Shaping an antibody Fv against YfbV

The starting design is an antibody Fv modelled against helices and loops of the UPF0208 membrane protein YfbV from Rheinheimera, or possibly one domain of it. All structures and binding outcomes here are computed predictions, not laboratory measurements.

Target: MRTDVGHTLQLGVVYSQTWPRLQELNLMFPENRVIRLTLLLKMWMPPLAVLSVCVQLQYFGSSYLWSALACGLFMLALPLQGYFWLGVRSQSQLPPAVSHWYQDIRAQMQQAGVQVPQAATGKPCYADLANVLQSALRQLDKAFFHHWF

Starting design: VH: DVQLQESGPSLVKPSQTLSLTCSVTGDSSSLFRWSWIRKFPGNRLEYMGYVNLFGITYYNPSLKSRISITRDTSKNQYYLDLNSVTTEDTATYYCANMQRDYWGQGTLVTVSA VL: DIVLTQSPATLSVTPGNSVSLSCRASQSVKNYLHWYQQKSHESPRLLIKYGSIRESGIPSRFRGRGRGTRFRLSINSVETEDFGMYFCQQYYSRNLTFGGGTKLEIK

Backbone model:
Amino acid sequence: MRTDVGHTLQLGVVYSQTWPRLQELNLMFPENRVIRLTLLLKMWMPPLAVLSVCVQLQYFGSSYLWSALACGLFMLALPLQGYFWLGVRSQSQLPPAVSHWYQDIRAQMQQAGVQVPQAATGKPCYADLANVLQSALRQLDKAFFHHWF
Amino acid sequence: DVQLQESGPSLVKPSQTLSLTCSVTGDSSSLFRWSWIRKFPGNRLEYMGYVNLFGITYYNPSLKSRISITRDTSKNQYYLDLNSVTTEDTATYYCANMQRDYWGQGTLVTVSA
Amino acid sequence: DIVLTQSPATLSVTPGNSVSLSCRASQSVKNYLHWYQQKSHESPRLLIKYGSIRESGIPSRFRGRGRGTRFRLSINSVETEDFGMYFCQQYYSRNLTFGGGTKLEIK
Repeated sequence: MRTDVGHTLQLGVVYSQTWPRLQELNLMFPENRVIRLTLLLKMWMPPLAVLSVCVQLQYFGSSYLWSALACGLFMLALPLQGYFWLGVRSQSQLPPAVSHWYQDIRAQMQQAGVQVPQAATGKPCYADLANVLQSALRQLDKAFFHHWF
Repeated sequence: DVQLQESGPSLVKPSQTLSLTCSVTGDSSSLFRWSWIRKFPGNRLEYMGYVNLFGITYYNPSLKSRISITRDTSKNQYYLDLNSVTTEDTATYYCANMQRDYWGQGTLVTVSA
Repeated sequence: DIVLTQSPATLSVTPGNSVSLSCRASQSVKNYLHWYQQKSHESPRLLIKYGSIRESGIPSRFRGRGRGTRFRLSINSVETEDFGMYFCQQYYSRNLTFGGGTKLEIK
């Protein structure tokens, strides 16, 4: 199911802020690689887009205005593509093995007596996993993650 | 409802490679990590290492130069290779998922000339 | 490596009496300690996880206590099926280690 583009981008921004920055997760999930790339694009593409438009107009004149703007808009769209992918990813259902792992982590957090994020309604998604992992990292230590990874 | 069974040779000569197979039957969808543990004749247990669902491995530093743990997810089998064995590697070898407390029955491997 | 020292090495007890097994770690493992039981010719069986939480299906006569470097497993009113080896195992470090074991035998 697809929501409008604006909502999906907002979900991607929230998801990028929720996903834990653990090296162990980089081997199992692409999220940190995509988040890092998206942040780099967000930082550098706006100034590069402006520079590109200015250089093209200076070198080729105002008759190339539409071509220069199209190039600049493409450059500005790159970080949005990253956040869109993250938004769609965050609402995707977990594969069965990962879903069982998510439930095990929640059960172990409950047994340890720490605060557990609200259970997902229906089948869990990657956003639910990110919330549980972030909460576990805050309340427990890396030894817990080494045991469950 | 999940069963793990170790298989392989019961006798291995020194300097050869010990190869064991762990076959997993039943509903293993909740199992994320497969470990190898061995028990020496003096009732001392040693954790050897694991492989997880994504193929990520960890090896005990004392064994790291000699050990390899691999998997074949299509056959639902997990393999232990221990190189250059000595008589001190004589032990009962277990495969296990320690998170859900599933253990195989163990297989005794004797290393002798 | 984290060394786990179990005492006593052997504990003889008459069924019906209570016993306490000790496990000492060379450094703090917080609560990340398991207790296993292994009977003759069987695979290990998890009794206590996270220092004090009984695994499902484990009788209430088994009780784990401790945190940091000192852990105890208590068995109230030992039954005949409880005899065998008991191991502590830490999972605080990635290099999991086991204690040397305590043999619980009939007096």

H: and L: mark the binder's heavy and light chains, each numbered sequentially; unprefixed residues are the target's. The heavy chain lies against Leu27, Met28, His100 and Trp101, pairs with Asp104, and hydrogen-bonds to the backbone of the tail, His146 to Phe149. The light chain meets Gln111, Asp141, Ala143 and the same tail. Each step mutates the current lead, initially this design.

Is L:Y92R a gain or a loss for binding, in your view? Result: seemingly neither; a predicted wash. L:Tyr92 rests on Ala143, whereas arginine forms a salt bridge with Asp141. The new charge pair may simply offset the lost packing.

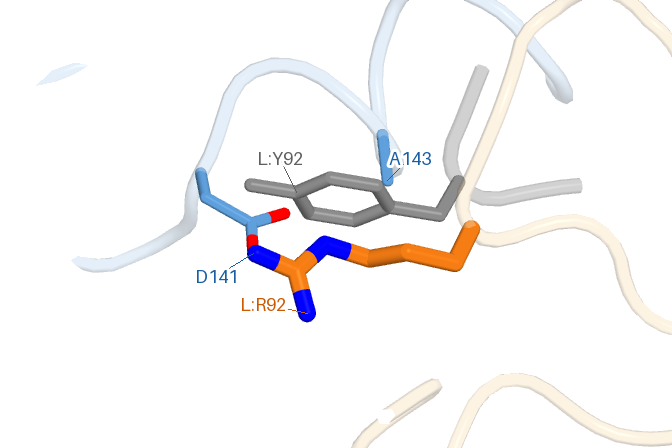
L:Y92R beside Asp141 and Ala143, with the old side chain gray, the new one orange and target residues blue. Here and below, any dashes link polar atoms that lie close in one sampled model; the text follows the consensus of the predictions, so the two can differ.

If H:S29V + H:F32Y were built, would it beat the current lead? Result: probably not; they are predicted to be even. Valine cannot keep H:Ser29's hydrogen bond to His100, and the ring at H:32 shifts from Met28 and Trp101 to Asp104. New packing by H:Leu31 and H:Leu53 may compensate.

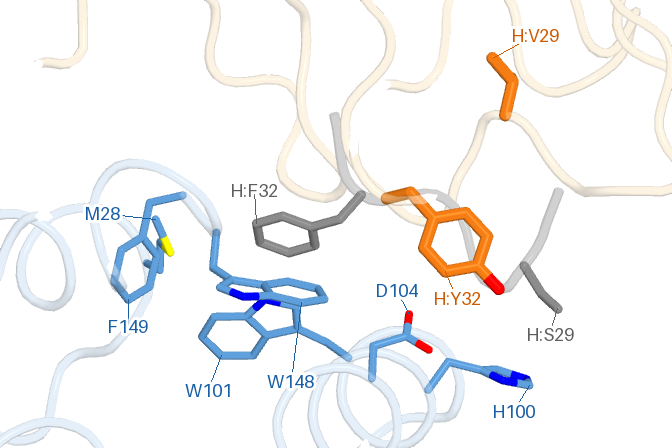
H:S29V + H:F32Y near Met28, His100, Trp101 and Asp104.

A quick check on H:S29Y + H:Q99Y: gain, loss or wash? Result: a computed wash. H:Tyr29 gives up the His100 hydrogen bond to lean on Ala97. H:Tyr99 keeps glutamine's contact with Trp148 but exchanges His147 for Asp104, in both packing and backbone hydrogen bonding.

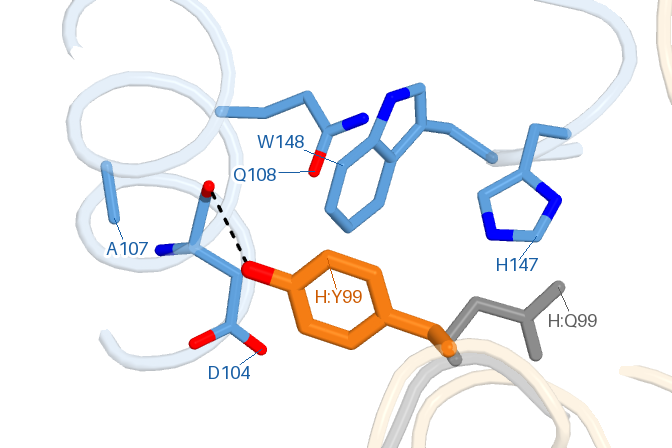
H:Q99Y among Asp104, His147 and Trp148.

Would you call H:S29M + H:R33L + L:R94G a gain or a loss? Result: a predicted loss, with no reliable placement on the target. The mutations remove the side chains that bond to His100, bond to the tail backbone and lie against His146, respectively. Any could be responsible.

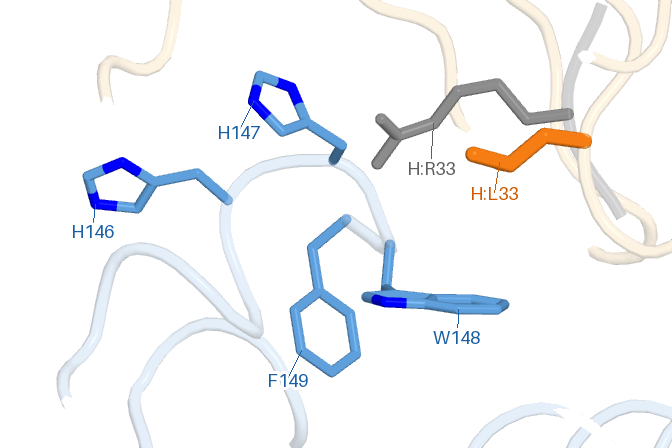
H:R33L beside the tail, His146 to Phe149.

Would H:Y50F + H:R100L + L:K30I outdo the current lead? Result: probably not; it falls short in the model, and its position is uncertain. H:Tyr50 only grazes Phe149, but H:Arg100 and L:Lys30 form salt bridges with Asp104 and Asp141, which hydrocarbon side chains cannot replace.

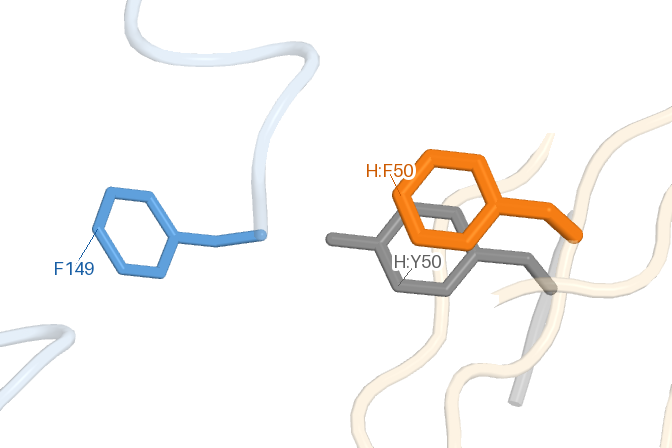
H:Y50F next to Phe149.

Gain, loss or wash for L:Y92K? Result: a predicted wash. Lysine gives up the ring's packing on Ala143 and only brushes it and Asp141. As with arginine here, H:Phe54 picks up Phe29, which may soften the change.

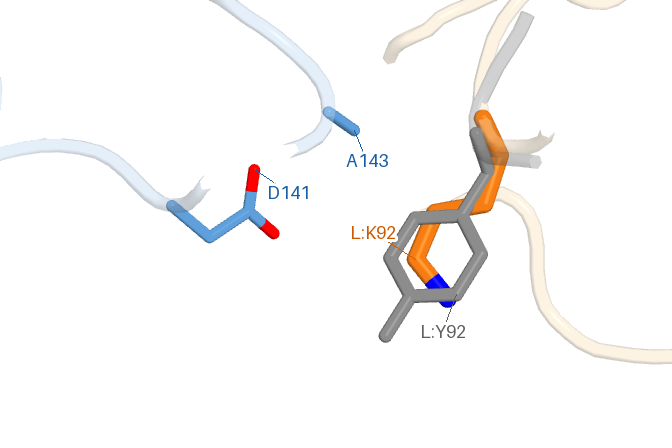
L:Y92K near Asp141 and Ala143.

Does H:F32L + L:Y32W + L:Y91Q help or hurt binding? Result: it is predicted to hurt, and the model cannot place it with assurance. The original rings cover Met28 and Trp101, Asp141 and Ala143, and His147, respectively. Reshaping them all together hides which matters.

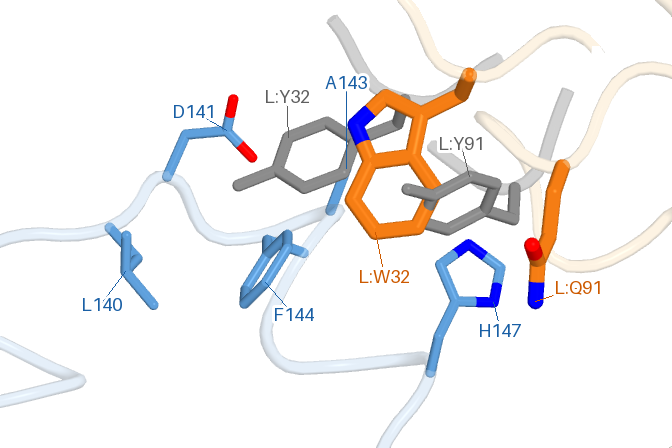
L:Y32W + L:Y91Q near Asp141, Ala143, Phe144 and His147.

Would H:Y50F alone beat the current lead? Result: probably not; the prediction has them level. With or without its hydroxyl, the ring just skims Phe149. This suggests that the earlier loss involving H:Y50F came from removing one or both salt bridges.

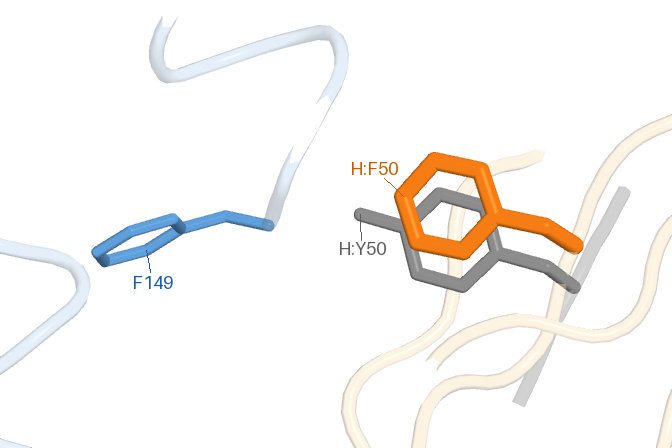
H:Y50F alone, beside Phe149.

And L:Y92L: gain, loss or wash? Result: a computed loss, without a dependable pose. Tyrosine, arginine and lysine all serve here, so this spot by Ala143 and acidic Asp141 may prefer a long side chain with a polar tip, which leucine lacks.

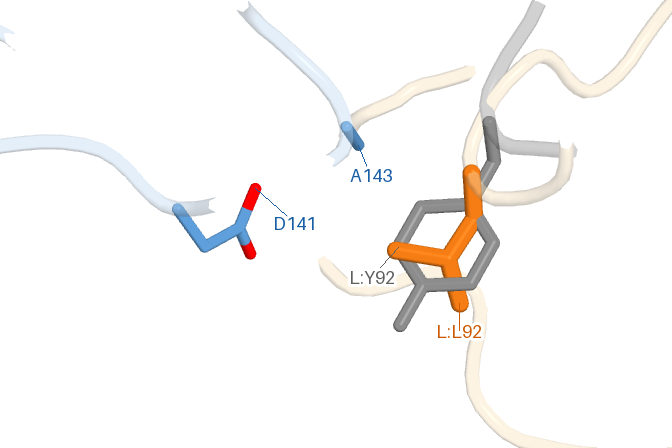
L:Y92L near Asp141 and Ala143.

Do you read H:F32D as a gain or a loss? Result: a predicted loss, with the binding position unresolved. H:Phe32 nestles against Met28 and Trp101. Aspartate probably suits those nonpolar neighbors poorly, and nearby Asp104 may repel it.

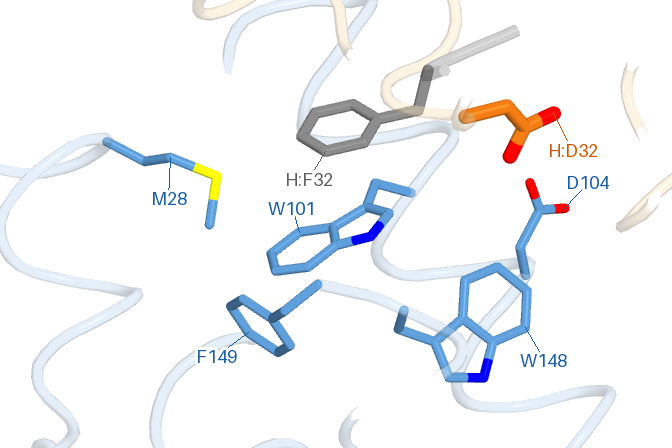
H:F32D among Met28, Trp101, Asp104 and Trp148.

If built, would H:Q99N + L:K30R + L:Y91G surpass the current lead? Result: probably not; it is predicted to trail, and no convincing pose emerges. Asparagine shortens the reach toward the His147 backbone, glycine removes the ring against His147, and arginine reshapes Asp141's partner. Their effects cannot be separated.

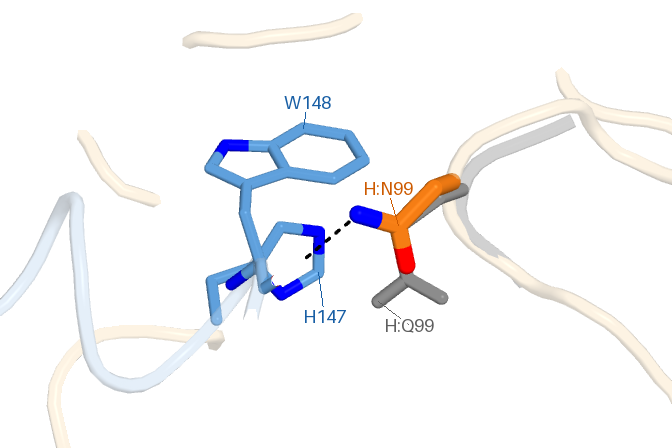
H:Q99N beside His147 and Trp148.

Quick check on H:R33T: gain, loss or wash? Result: a predicted gain, and it becomes the current lead. H:Arg33 bonds to the backbone of His146, His147 and Phe149; threonine keeps only the His147 bond. H:Asn52 also lets go of Phe149, but the backbones of L:Tyr91 and L:Tyr92 now bond to His146. A small polar residue may let the tail settle against the light chain.

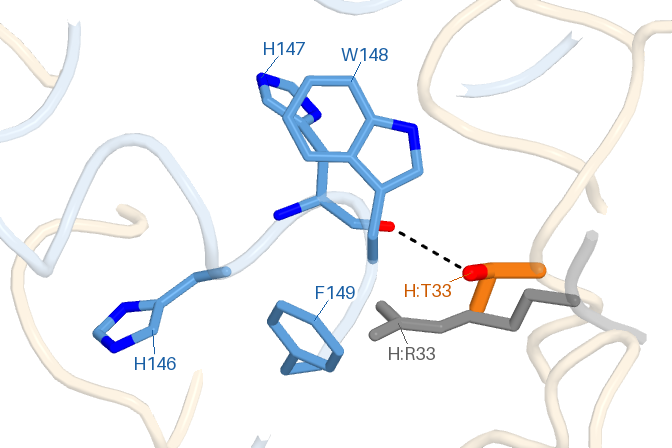
H:R33T beside the tail, His146 to Phe149.

Is H:Y50G + H:F54M + L:Y91P a gain or a loss, as you see it? Result: a large predicted loss, with no trustworthy pose. In the current lead, H:Tyr50 lies against Phe149 and bonds to its backbone, H:Phe54 covers Met28, and L:Tyr91 holds His146 and His147. All these rings go, and proline also constrains the backbone, so several causes are plausible.

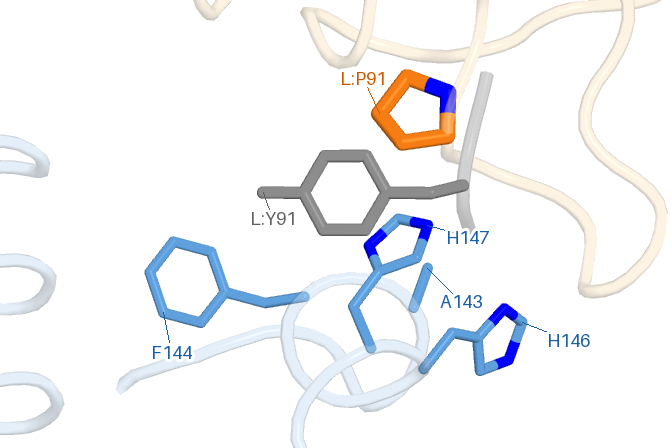
L:Y91P near Ala143, Phe144, His146 and His147.

Would H:F54Y + L:Y91I beat the current lead? Result: most likely yes, by the prediction, and both mutations carry forward. H:Tyr54 still covers Met28, and L:Ile91 still presses on His147, though the backbone bond from L:91 to His146 goes. H:Tyr50 bonds to the His146 backbone, and H:Ser29 meets Pro96 and Ala97. The gain may reflect this resettling; neither mutation can be credited alone.

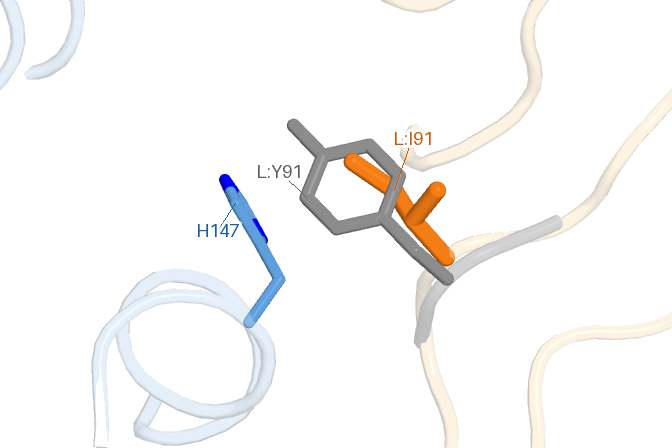
L:Y91I beside His147, with the old binder laid onto the new pose.

What of H:L31Y + H:L53F + L:Y32M: gain, loss or wash? Result: a large computed gain, giving a new current lead. Both leucines hardly reach Ala97, whereas H:Tyr31 lies against His100 and H:Phe53 spreads over Pro95, Ala97 and Val98. L:Met32 keeps Ala143 and Phe144 while releasing Asp141. H:Phe32 moves from Met28 to Val98, and H:Ser29 loses its recent contacts. Larger rings plausibly cover this helix better, though the credit belongs to the set.

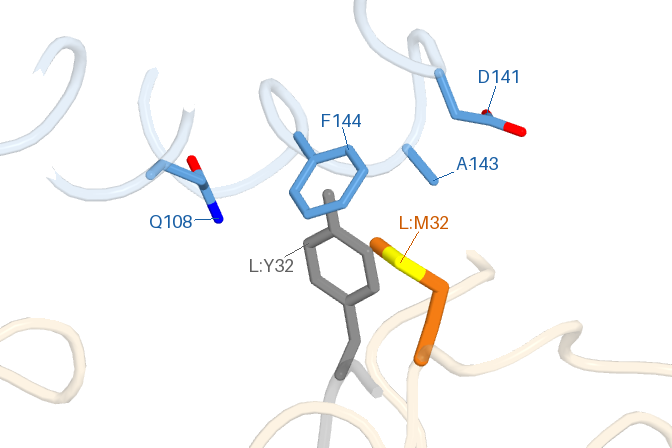
L:Y32M near Gln108, Asp141, Ala143 and Phe144.

Would you judge H:F32P + L:M32Y a gain or a loss? Result: a large predicted loss. Proline keeps Trp101 and Trp148 but misses Val98, and H:Phe53 slips off Pro95. The restored L:Tyr32 adds contact with Asp141. Proline may distort the heavy-chain loop, but the tyrosine could contribute too.

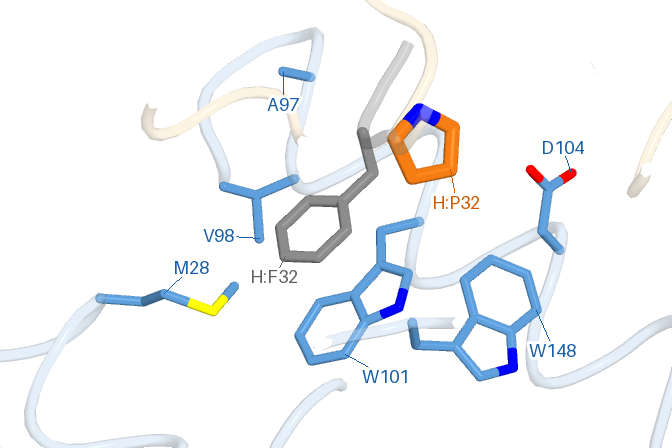
H:F32P near Val98, Trp101 and Trp148.

Assuming H:Y31L + H:F32Y were built, would it bind better than the current lead? Result: probably not; it is predicted to fall far short. H:Leu31 leaves His100 and scarcely reaches Ala97. H:Tyr32 gains His100 and a hydrogen bond to Asp104 but loses Val98, while H:Ser30 and H:Thr33 lose their bonds to His100 and His147. H:F32Y was tolerated earlier in another setting, so losing H:Tyr31 is a plausible, unproven cause.

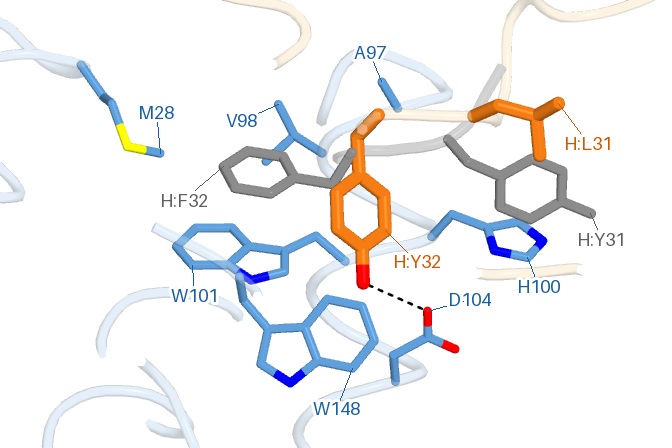
H:Y31L + H:F32Y near Ala97, Val98, His100, Trp101 and Asp104.

The best design carries H:L31Y + H:R33T + H:L53F + H:F54Y + L:Y32M + L:Y91I. It is predicted to bind far better than the start, with a confidently modelled interface.

Final design: VH: DVQLQESGPSLVKPSQTLSLTCSVTGDSSSYFTWSWIRKFPGNRLEYMGYVNFYGITYYNPSLKSRISITRDTSKNQYYLDLNSVTTEDTATYYCANMQRDYWGQGTLVTVSA VL: DIVLTQSPATLSVTPGNSVSLSCRASQSVKNMLHWYQQKSHESPRLLIKYGSIRESGIPSRFRGRGRGTRFRLSINSVETEDFGMYFCQQIYSRNLTFGGGTKLEIK

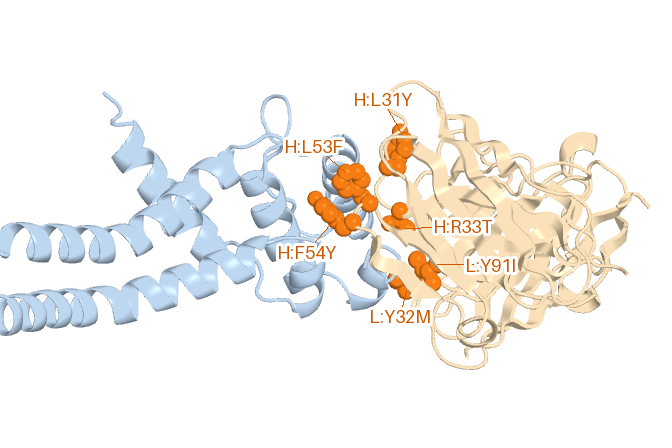
The whole final complex, with the target pale blue, the binder pale orange and side chains that differ from the start as orange spheres.

What does this target want? The predictions favor aromatic cover from Pro95 to Trp101: H:Tyr31 on His100, H:Phe32 on Val98, Trp101 and Trp148, and H:Phe53 on Pro95, Ala97 and Val98. H:Tyr54 and H:Ile56 extend that cover to the patch around Met28. They also favor keeping positive partners for the acids, H:Arg100 for Asp104 and L:Lys30 for Asp141.

The tail's backbone takes hydrogen bonds from H:Thr33, H:Tyr50, H:Asn52 and L:Arg94, with small threonine preferred over arginine at H:33. Nonpolar L:Ile91 and L:Met32 fit against His147 and Ala143 with Phe144, respectively, while L:92 seems to want length and a polar tip.

The clearest things to avoid, by these predictions, are aspartate at H:32 and leucine at L:92. Proline at H:32 or L:91, glycine in place of contacting side chains, and stripping both salt bridges also look unfavorable, though each appears only in combined mutations.